Designing a minibinder against RuvC

The starting design is a 71-residue helical minibinder that rests its first and third helices against crossover junction endodeoxyribonuclease RuvC from Pseudomonadaceae.

Target sequence: MRKILGVDPGAKGGLSIIDEQFNLIDCHKMPVSKERGKDGKVRVRICVPSLYEIISKHDIDLAVVEKVGARPGEGVNSMFSFGEAYGVVRALAETNSAKTIYVRPQEWRGYQSLSGLSKEQIAEIAFEIFGAKEIYGRKNKYGNYSIKDGISDSLMIAKYGVRFLE

Starting design: MTEFQKAVIRFFKVYDAHMGGKIDDAEQVGKLGALLPELEKNAKLPKEPRLYRVLVAYFLSQKALAAARAQ

In silico complex, binder last:
């Protein structure tokens, strides 16, 4: 059974591994560490040792990585931090997979009729397909679950990748 | 975990420490360089030499940048 890795890059993203029949094999929030700089600010960065450990456990036939770019309203420093981590994410995907492709958000969303849906709606779809309980966090005081949208997005990115298997 | 995987974990711990400001350029270059022989020796599974080559390229780039910054 061929394995597909879906990656929503960045510290708030996630990783999911599925097979070509849409069975869930593994999923994780992007592993992060929190570091206090000399200026006293706490910064959240991808924990690269943990990311490698997650990816290296599997023989990946296809990795599908979301393309990233500058987003309106983001500060320059946050874009530089994201850009540094993106290079490592790509290197780990490329070296641990037989093939890697890069997809824009509008591609995987458009093909799967997800454009315009809320994070909650996309999470519901991913849960219906894969049963990944990791999508839902703690229940809040109003009875609603928090959404780990990095995980649900990475699942739908991986699912989009199945169409590119030969 | 394979011996290669253990060495890669150590490599990336040095990488993370440098990115977090815990060690300077010279310490990173020294520690990454010291890991390369062990990484080369233990890169046995088919995907492992591919990663090894990327780690060497990263090390060489960091060594060059550290040298440039010292000027």
């Amino acid at each position: 059974m061929r394995k597909i890795l879906g990656v929503d890059p960045g510290a708030k993203g996630g990783l999911s591994i599925i097979d070509e029949q849409f069975n869930l094999i593994d999923c994780h929030k992007m592993p992060v560490s929190k570091e206090r700089g000399k200026d006293g600010k706490v910064r959240v960065r991808i924990c690269v040792p943990s990311l490698y450990e997650i990816i290296s456990k599997h023989d990946i036939d296809l990795a599908v990585v979301e393309k990233v770019g500058a987003r309106p309203g983001e500060g320059v420093n946050s874009m530089f931090s994201f850009g540094e981590a993106y290079g490592v994410v790509r290197a780990l995907a490329e070296t641990n997979s037989a093939k890697t492709i890069y997809v824009r958000p509008q591609e995987w969303r458009g093909y799967q009729s997800l454009s315009g849906l809320s994070k909650e709606q996309i999470a519901e779809i991913a849960f219906e397909i894969f049963g990944a309980k990791e999508i839902y966090g703690r229940k809040n005081k109003y009875g609603n679950y928090s959404i780990k949208d990095g995980i649900s997005d990475s699942l739908m990115i991986a699912k989009y990748g199945v169409r590119f298997l030969e | 975990m394979t011996e290669f995987q253990k060495a890669v974990i150590r490599f990336f711990k040095v990488y993370d420490a440098h990115m977090g400001g815990k060690i300077d350029d010279a310490e990173q270059v020294g520690k990454l360089g010291a890991l390369l022989p062990e990484l080369e020796k233990n890169a046995k599974l088919p995907k492992e030499p591919r990663l090894y080559r990327v780690l060497v390229a990263y090390f060489l780039s960091q060594k060059a940048l550290a040298a440039a910054r010292a000027q």

All structures and binding effects here are computed rather than measured, and may be mistaken.

On binder helix 1, Phe12 sits among the target's Val48, Pro49, Tyr52 and Leu92, while Asp16 hydrogen-bonds to the backbone of target Val48. From helix 3, Lys47 and Arg50 reach backbone groups near the ends of two target helices.

1. With leucine in place of Ile9, arginine in place of Met19 and histidine in place of Gln28, the binder ranks worse. Position 9 trades target Tyr52 for Pro49. Arg19 adds a salt bridge to methionine's packing against target Glu84, but approaches the target's positive Arg45. Position 28 makes no lasting contact either way. No single change can be blamed.

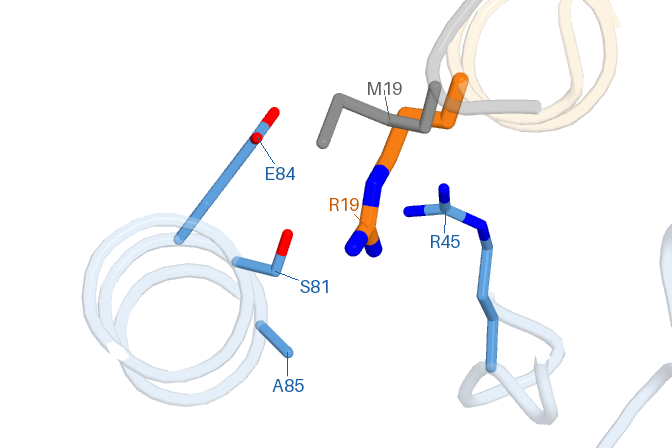
Arginine (orange) in place of binder Met19 (gray), with target residues in blue, including Arg45 and Glu84. These views use one predicted model apiece and draw its polar contacts as dashes; the description keeps to bonds found in a majority of the models.

2. Arginine in place of Gln5 greatly reduces predicted binding. It keeps glutamine's contact with target Tyr52 and adds a hydrogen bond to target Ser56, whose backbone loses its bond to binder Lys47. The two positive side chains may compete for this spot.

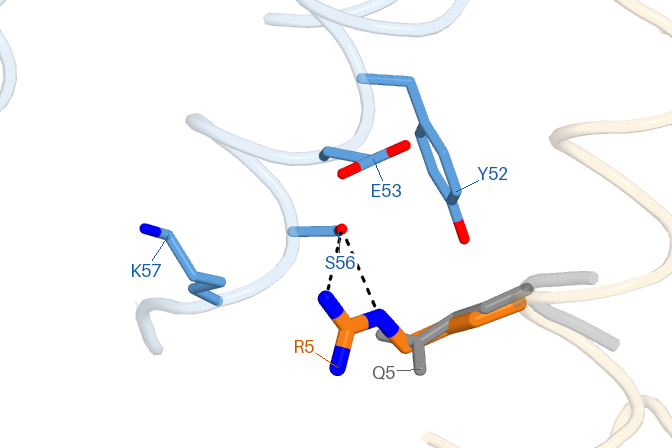
Arginine in place of Gln5, near target Tyr52 and Ser56.

3. Histidine in place of Arg50 is strongly disfavored by the calculation. It still lies against target Thr95, but arginine's hydrogen bonds to the backbone of target Glu94 and Ser97 disappear, probably because histidine is too short. Binder Asp16 and Lys47 also lose bonds to the target backbone.

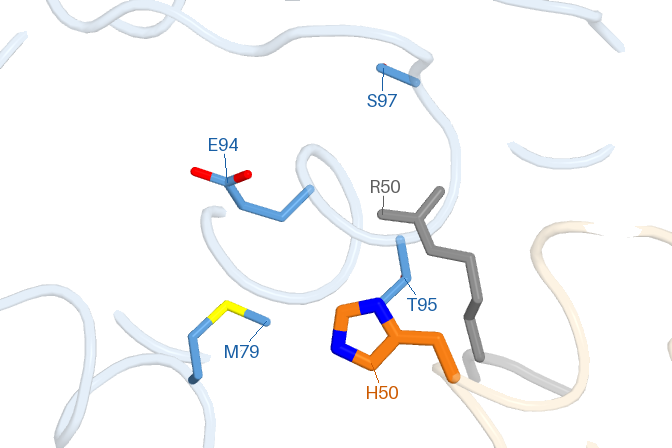
Histidine in place of Arg50, near target Glu94, Thr95 and Ser97.

4. Tyrosine in place of Gly21 gives a large predicted loss. This loop glycine has no lasting target contact, and the mutant cannot be placed reliably, so contacts offer no explanation. The loop may need glycine's small size or backbone freedom.

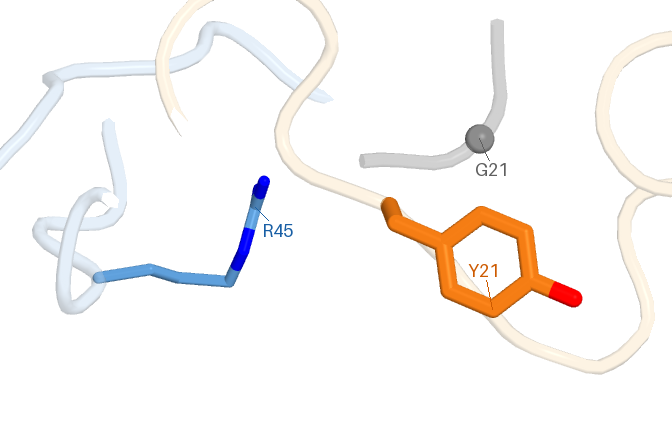
Tyrosine in place of Gly21, overlaid on the earlier design's pose near target Arg45.

5. The mutant with tryptophan in place of Asp16 ranks far worse. Its position on the target is uncertain. Aspartate accepts a hydrogen bond from the backbone of target Val48, a role that a bulky indole ring is unlikely to fill.

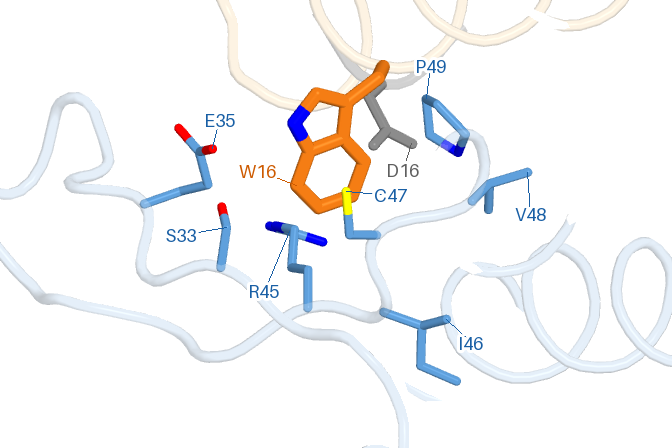
Tryptophan in place of Asp16, near target Arg45, Val48 and Pro49.

6. Asparagine in place of Met1, aspartate in place of Met19 and lysine in place of Arg50 together sharply reduce predicted binding. No dependable arrangement emerges. Met1 only grazes target Glu53, so likelier causes are repulsion between Asp19 and target Glu84, or lysine's failure to reproduce arginine's bonds to the target backbone.

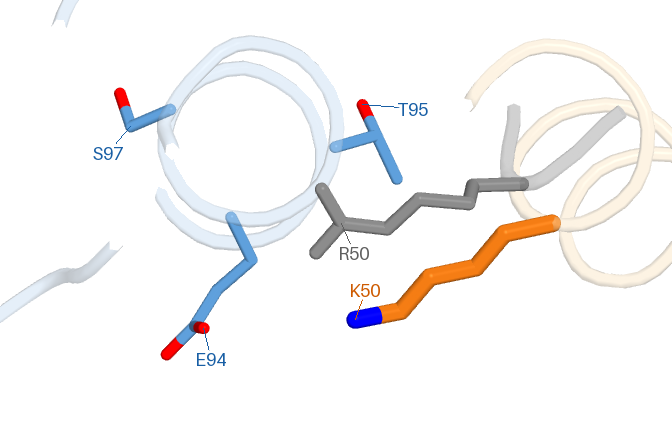
Lysine in place of Arg50, near target Glu94, Thr95 and Ser97.

7. Alanine in place of Val8 improves predicted binding. Both side chains touch target Tyr52, and binder Gln5 now also rests against target Ser56. The smaller, helix-favoring alanine may let helix 1 settle more closely. This mutant replaces the starting design as the best design so far.

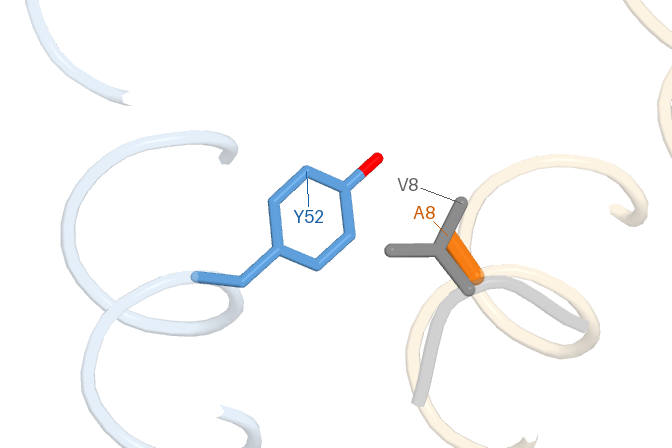
Alanine in place of Val8, beside target Tyr52.

8. With valine in place of Phe12, the design is much less likely to bind, by the model. Phenylalanine spans the hydrophobic patch of target Val48, Pro49, Tyr52 and Leu92, whereas the mutant finds no convincing fit. Valine is probably too small to cover that surface.

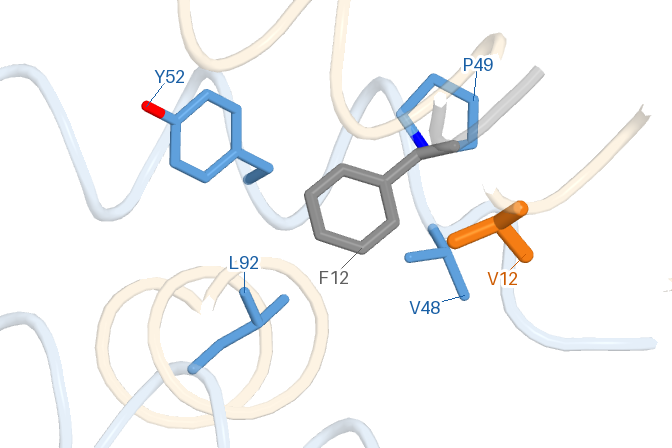
Valine in place of Phe12, overlaid on the earlier design's pose near target Val48, Pro49, Tyr52 and Leu92.

9. Combining glutamate in place of Lys13, isoleucine in place of Tyr15 and leucine in place of Lys47 brings a large predicted loss. Position 13 still touches target Pro49, but position 15 leaves target Val48 and Val88. Leu47 lies against target Asn96 and Ser97, without lysine's hydrogen bonds or its salt bridge to target Asp59. Lost packing and lost polar bonds may both contribute.

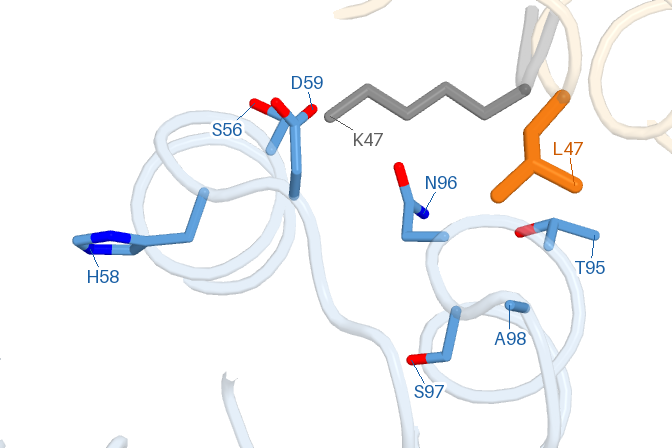
Leucine in place of Lys47, near target Asp59, Asn96 and Ser97.

10. Alanine in place of Val14, glutamine in place of Asp16 and arginine in place of Met19 together give a predicted gain. Position 14 stays off the interface. Gln16 keeps the bond to the backbone of target Val48 and adds contact with target Cys47. Where methionine only brushes the target, Arg19 pairs with target Glu35, bonds to the backbone of target Ile46 and lies along target Arg45 despite their like charges. Arg19 also appears in mutant 1, so its value may depend on its neighbors, and no change earns the credit alone. All three join Ala8 in the best design so far.

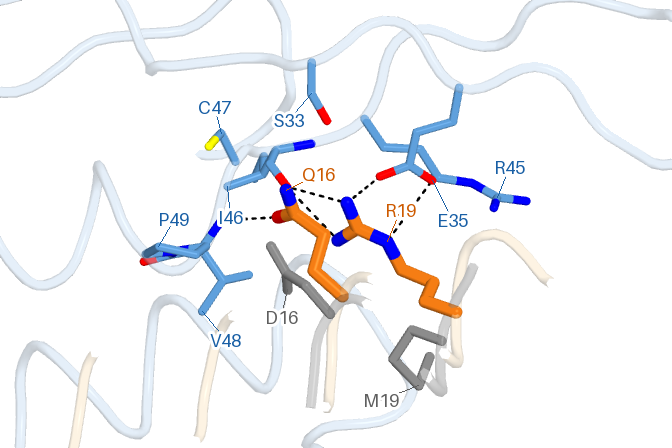
Glutamine in place of Asp16 and arginine in place of Met19, near target Glu35, Arg45, Ile46 and Val48.

11. With arginine in place of Gln16, histidine in place of Lys47 and isoleucine in place of Leu55, the design ranks far worse. Arg16 loses the bond to target Val48, plausibly because its side chain cannot accept one. His47 bonds to target Tyr52 and Asn96 but lacks the salt bridge to target Asp59. Position 55 gives up a marginal contact, and binder Arg19 parts from target Glu35.

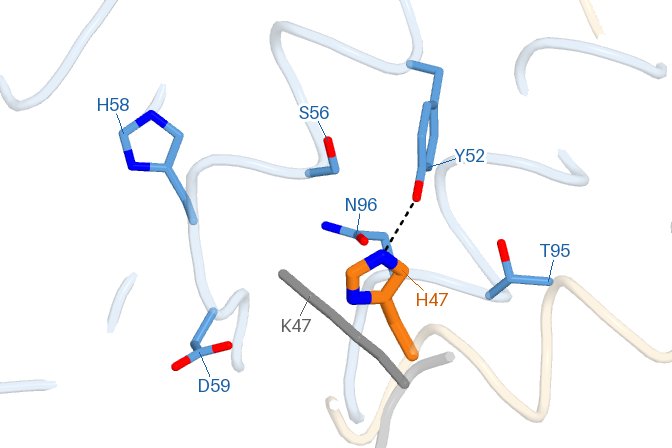
Histidine in place of Lys47, near target Tyr52, Asp59 and Asn96.

12. Asparagine in place of Gln5, histidine in place of Arg50 and isoleucine in place of Tyr58 are together heavily disfavored by the calculation. The mutant's placement is unreliable. The replaced residues engage the target at Ser56, the Thr95 and Ser97 backbone, and Phe82, respectively. Mutant 3 suggests that His50 alone could account for the loss.

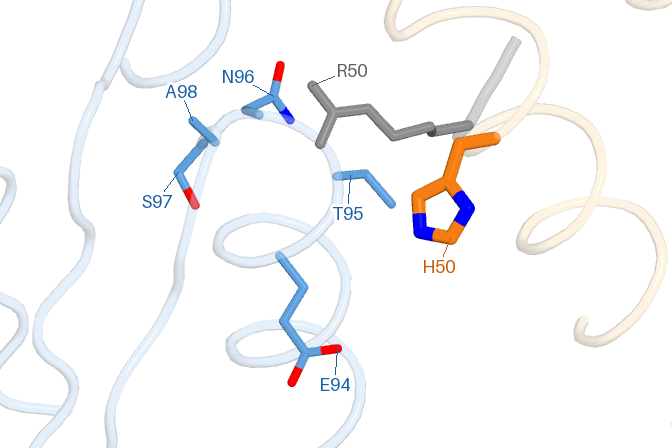
Histidine in place of Arg50, near target Thr95, Asn96 and Ser97.

13. With leucine in place of Phe12, arginine in place of Tyr15 and tyrosine in place of Arg19, predicted binding is greatly reduced. Leu12 no longer reaches target Phe82 or Leu92, and position 15 shifts from target Val48 to Phe82. Tyr19 stays against target Arg45 but forfeits arginine's polar bonds. Any of these could matter.

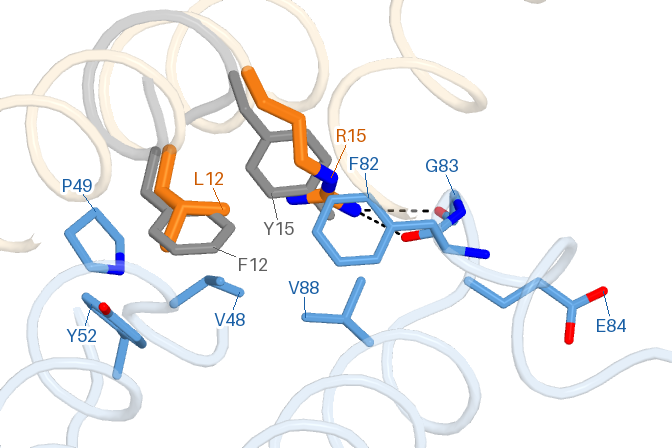
Leucine in place of Phe12 and arginine in place of Tyr15, near target Val48, Tyr52 and Phe82.

14. Leucine in place of Val54 ranks worse. The side chain's contact moves from target Phe82 to Thr95, while binder Arg19 exchanges its bonds with target Glu35 and Ile46 for one to the backbone of target Gly83. The extra length may nudge the whole binder.

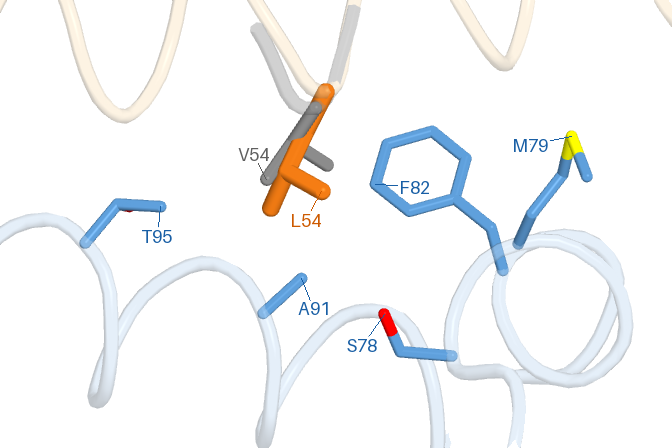
Leucine in place of Val54, near target Phe82 and Thr95.

15. Threonine in place of Gln5, methionine in place of Phe12 and phenylalanine in place of Val54 leave the design far less likely to bind, by the model. Thr5 keeps target Tyr52 but loses Ser56. Met12, like leucine, misses target Phe82 and Leu92, and position 54 moves from target Phe82 to Ala91. Thinner hydrophobic coverage is one plausible cause.

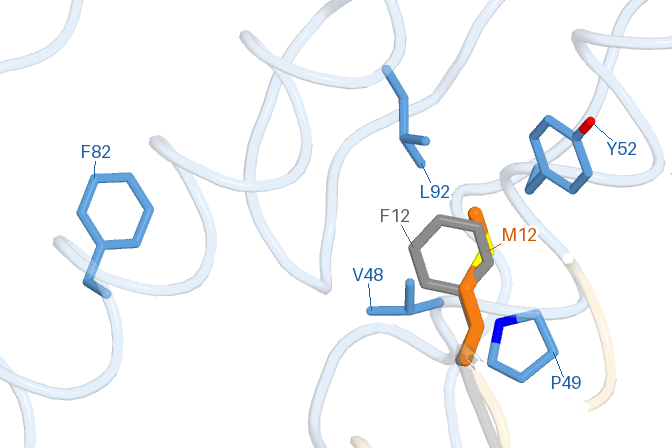
Methionine in place of Phe12, near target Val48, Tyr52, Phe82 and Leu92.

16. Valine in place of Arg50, threonine in place of Val54 and glutamine in place of Ala57 produce a large predicted loss. Val50 only skims target Thr95 and cannot make arginine's hydrogen bonds, a likely contributor. Position 54 switches from target Phe82 to Met79, and position 57, previously out of contact, grazes target Phe80. Binder Gln5 and Lys47 also lose hydrogen bonds.

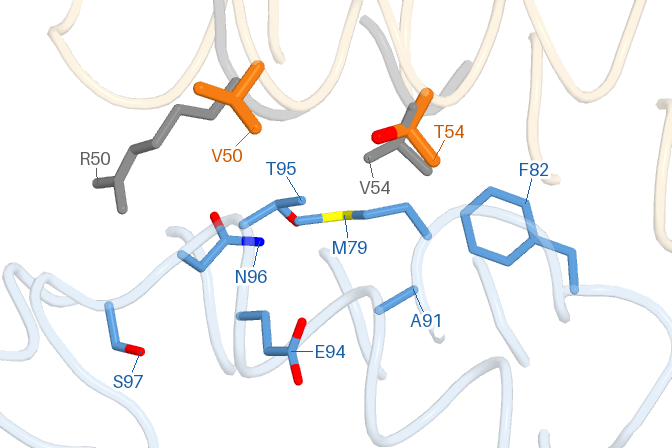
Valine in place of Arg50 and threonine in place of Val54, near target Met79, Phe82 and Thr95.

The best design overall is mutant 10, which carries Ala8, Ala14, Gln16 and Arg19. It ranks far better than the starting design, and its interface is predicted with confidence.

Final design: MTEFQKAAIRFFKAYQAHRGGKIDDAEQVGKLGALLPELEKNAKLPKEPRLYRVLVAYFLSQKALAAARAQ

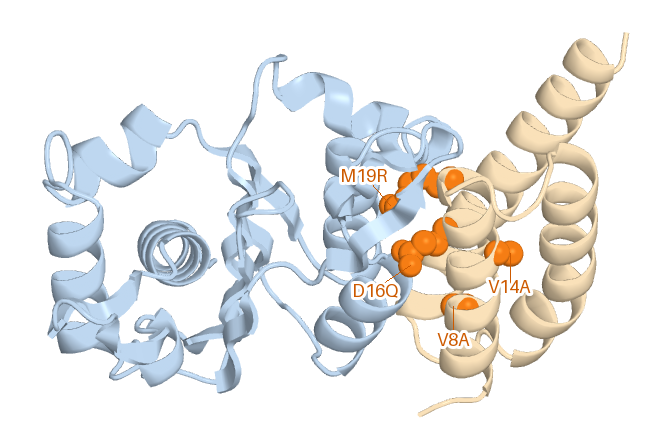
The final complex, with the target pale blue, the binder pale orange and side chains that differ from the start as orange spheres.

Against this target, the predictions favor a hydrophobic center ringed by polar bonds, many of them to the target backbone. At the center, binder Phe12 covers target Val48, Pro49, Tyr52, Phe82 and Leu92. Beside target Tyr52, alanine is preferred to valine at binder position 8. Binder Ile9, Tyr15, Leu51, Val54 and Tyr58 extend the packing.

Around the rim, the favored binder has Gln5 for target Ser56, a hydrogen-bond acceptor at position 16 for the target's Val48 backbone, and long positive side chains: Lys47 for target Asp59 and Arg50 for the backbone around target Ser97. Arg19, reaching target Glu35, is favored in company with Gln16 and Ala14.

The predictions disfavor shrinking Phe12, replacing Arg50, and placing arginine at binder position 5, tryptophan at 16, tyrosine at 21 or leucine at 54. Replacing Tyr15 or Lys47 also looks unfavorable, though that evidence comes only from combined changes.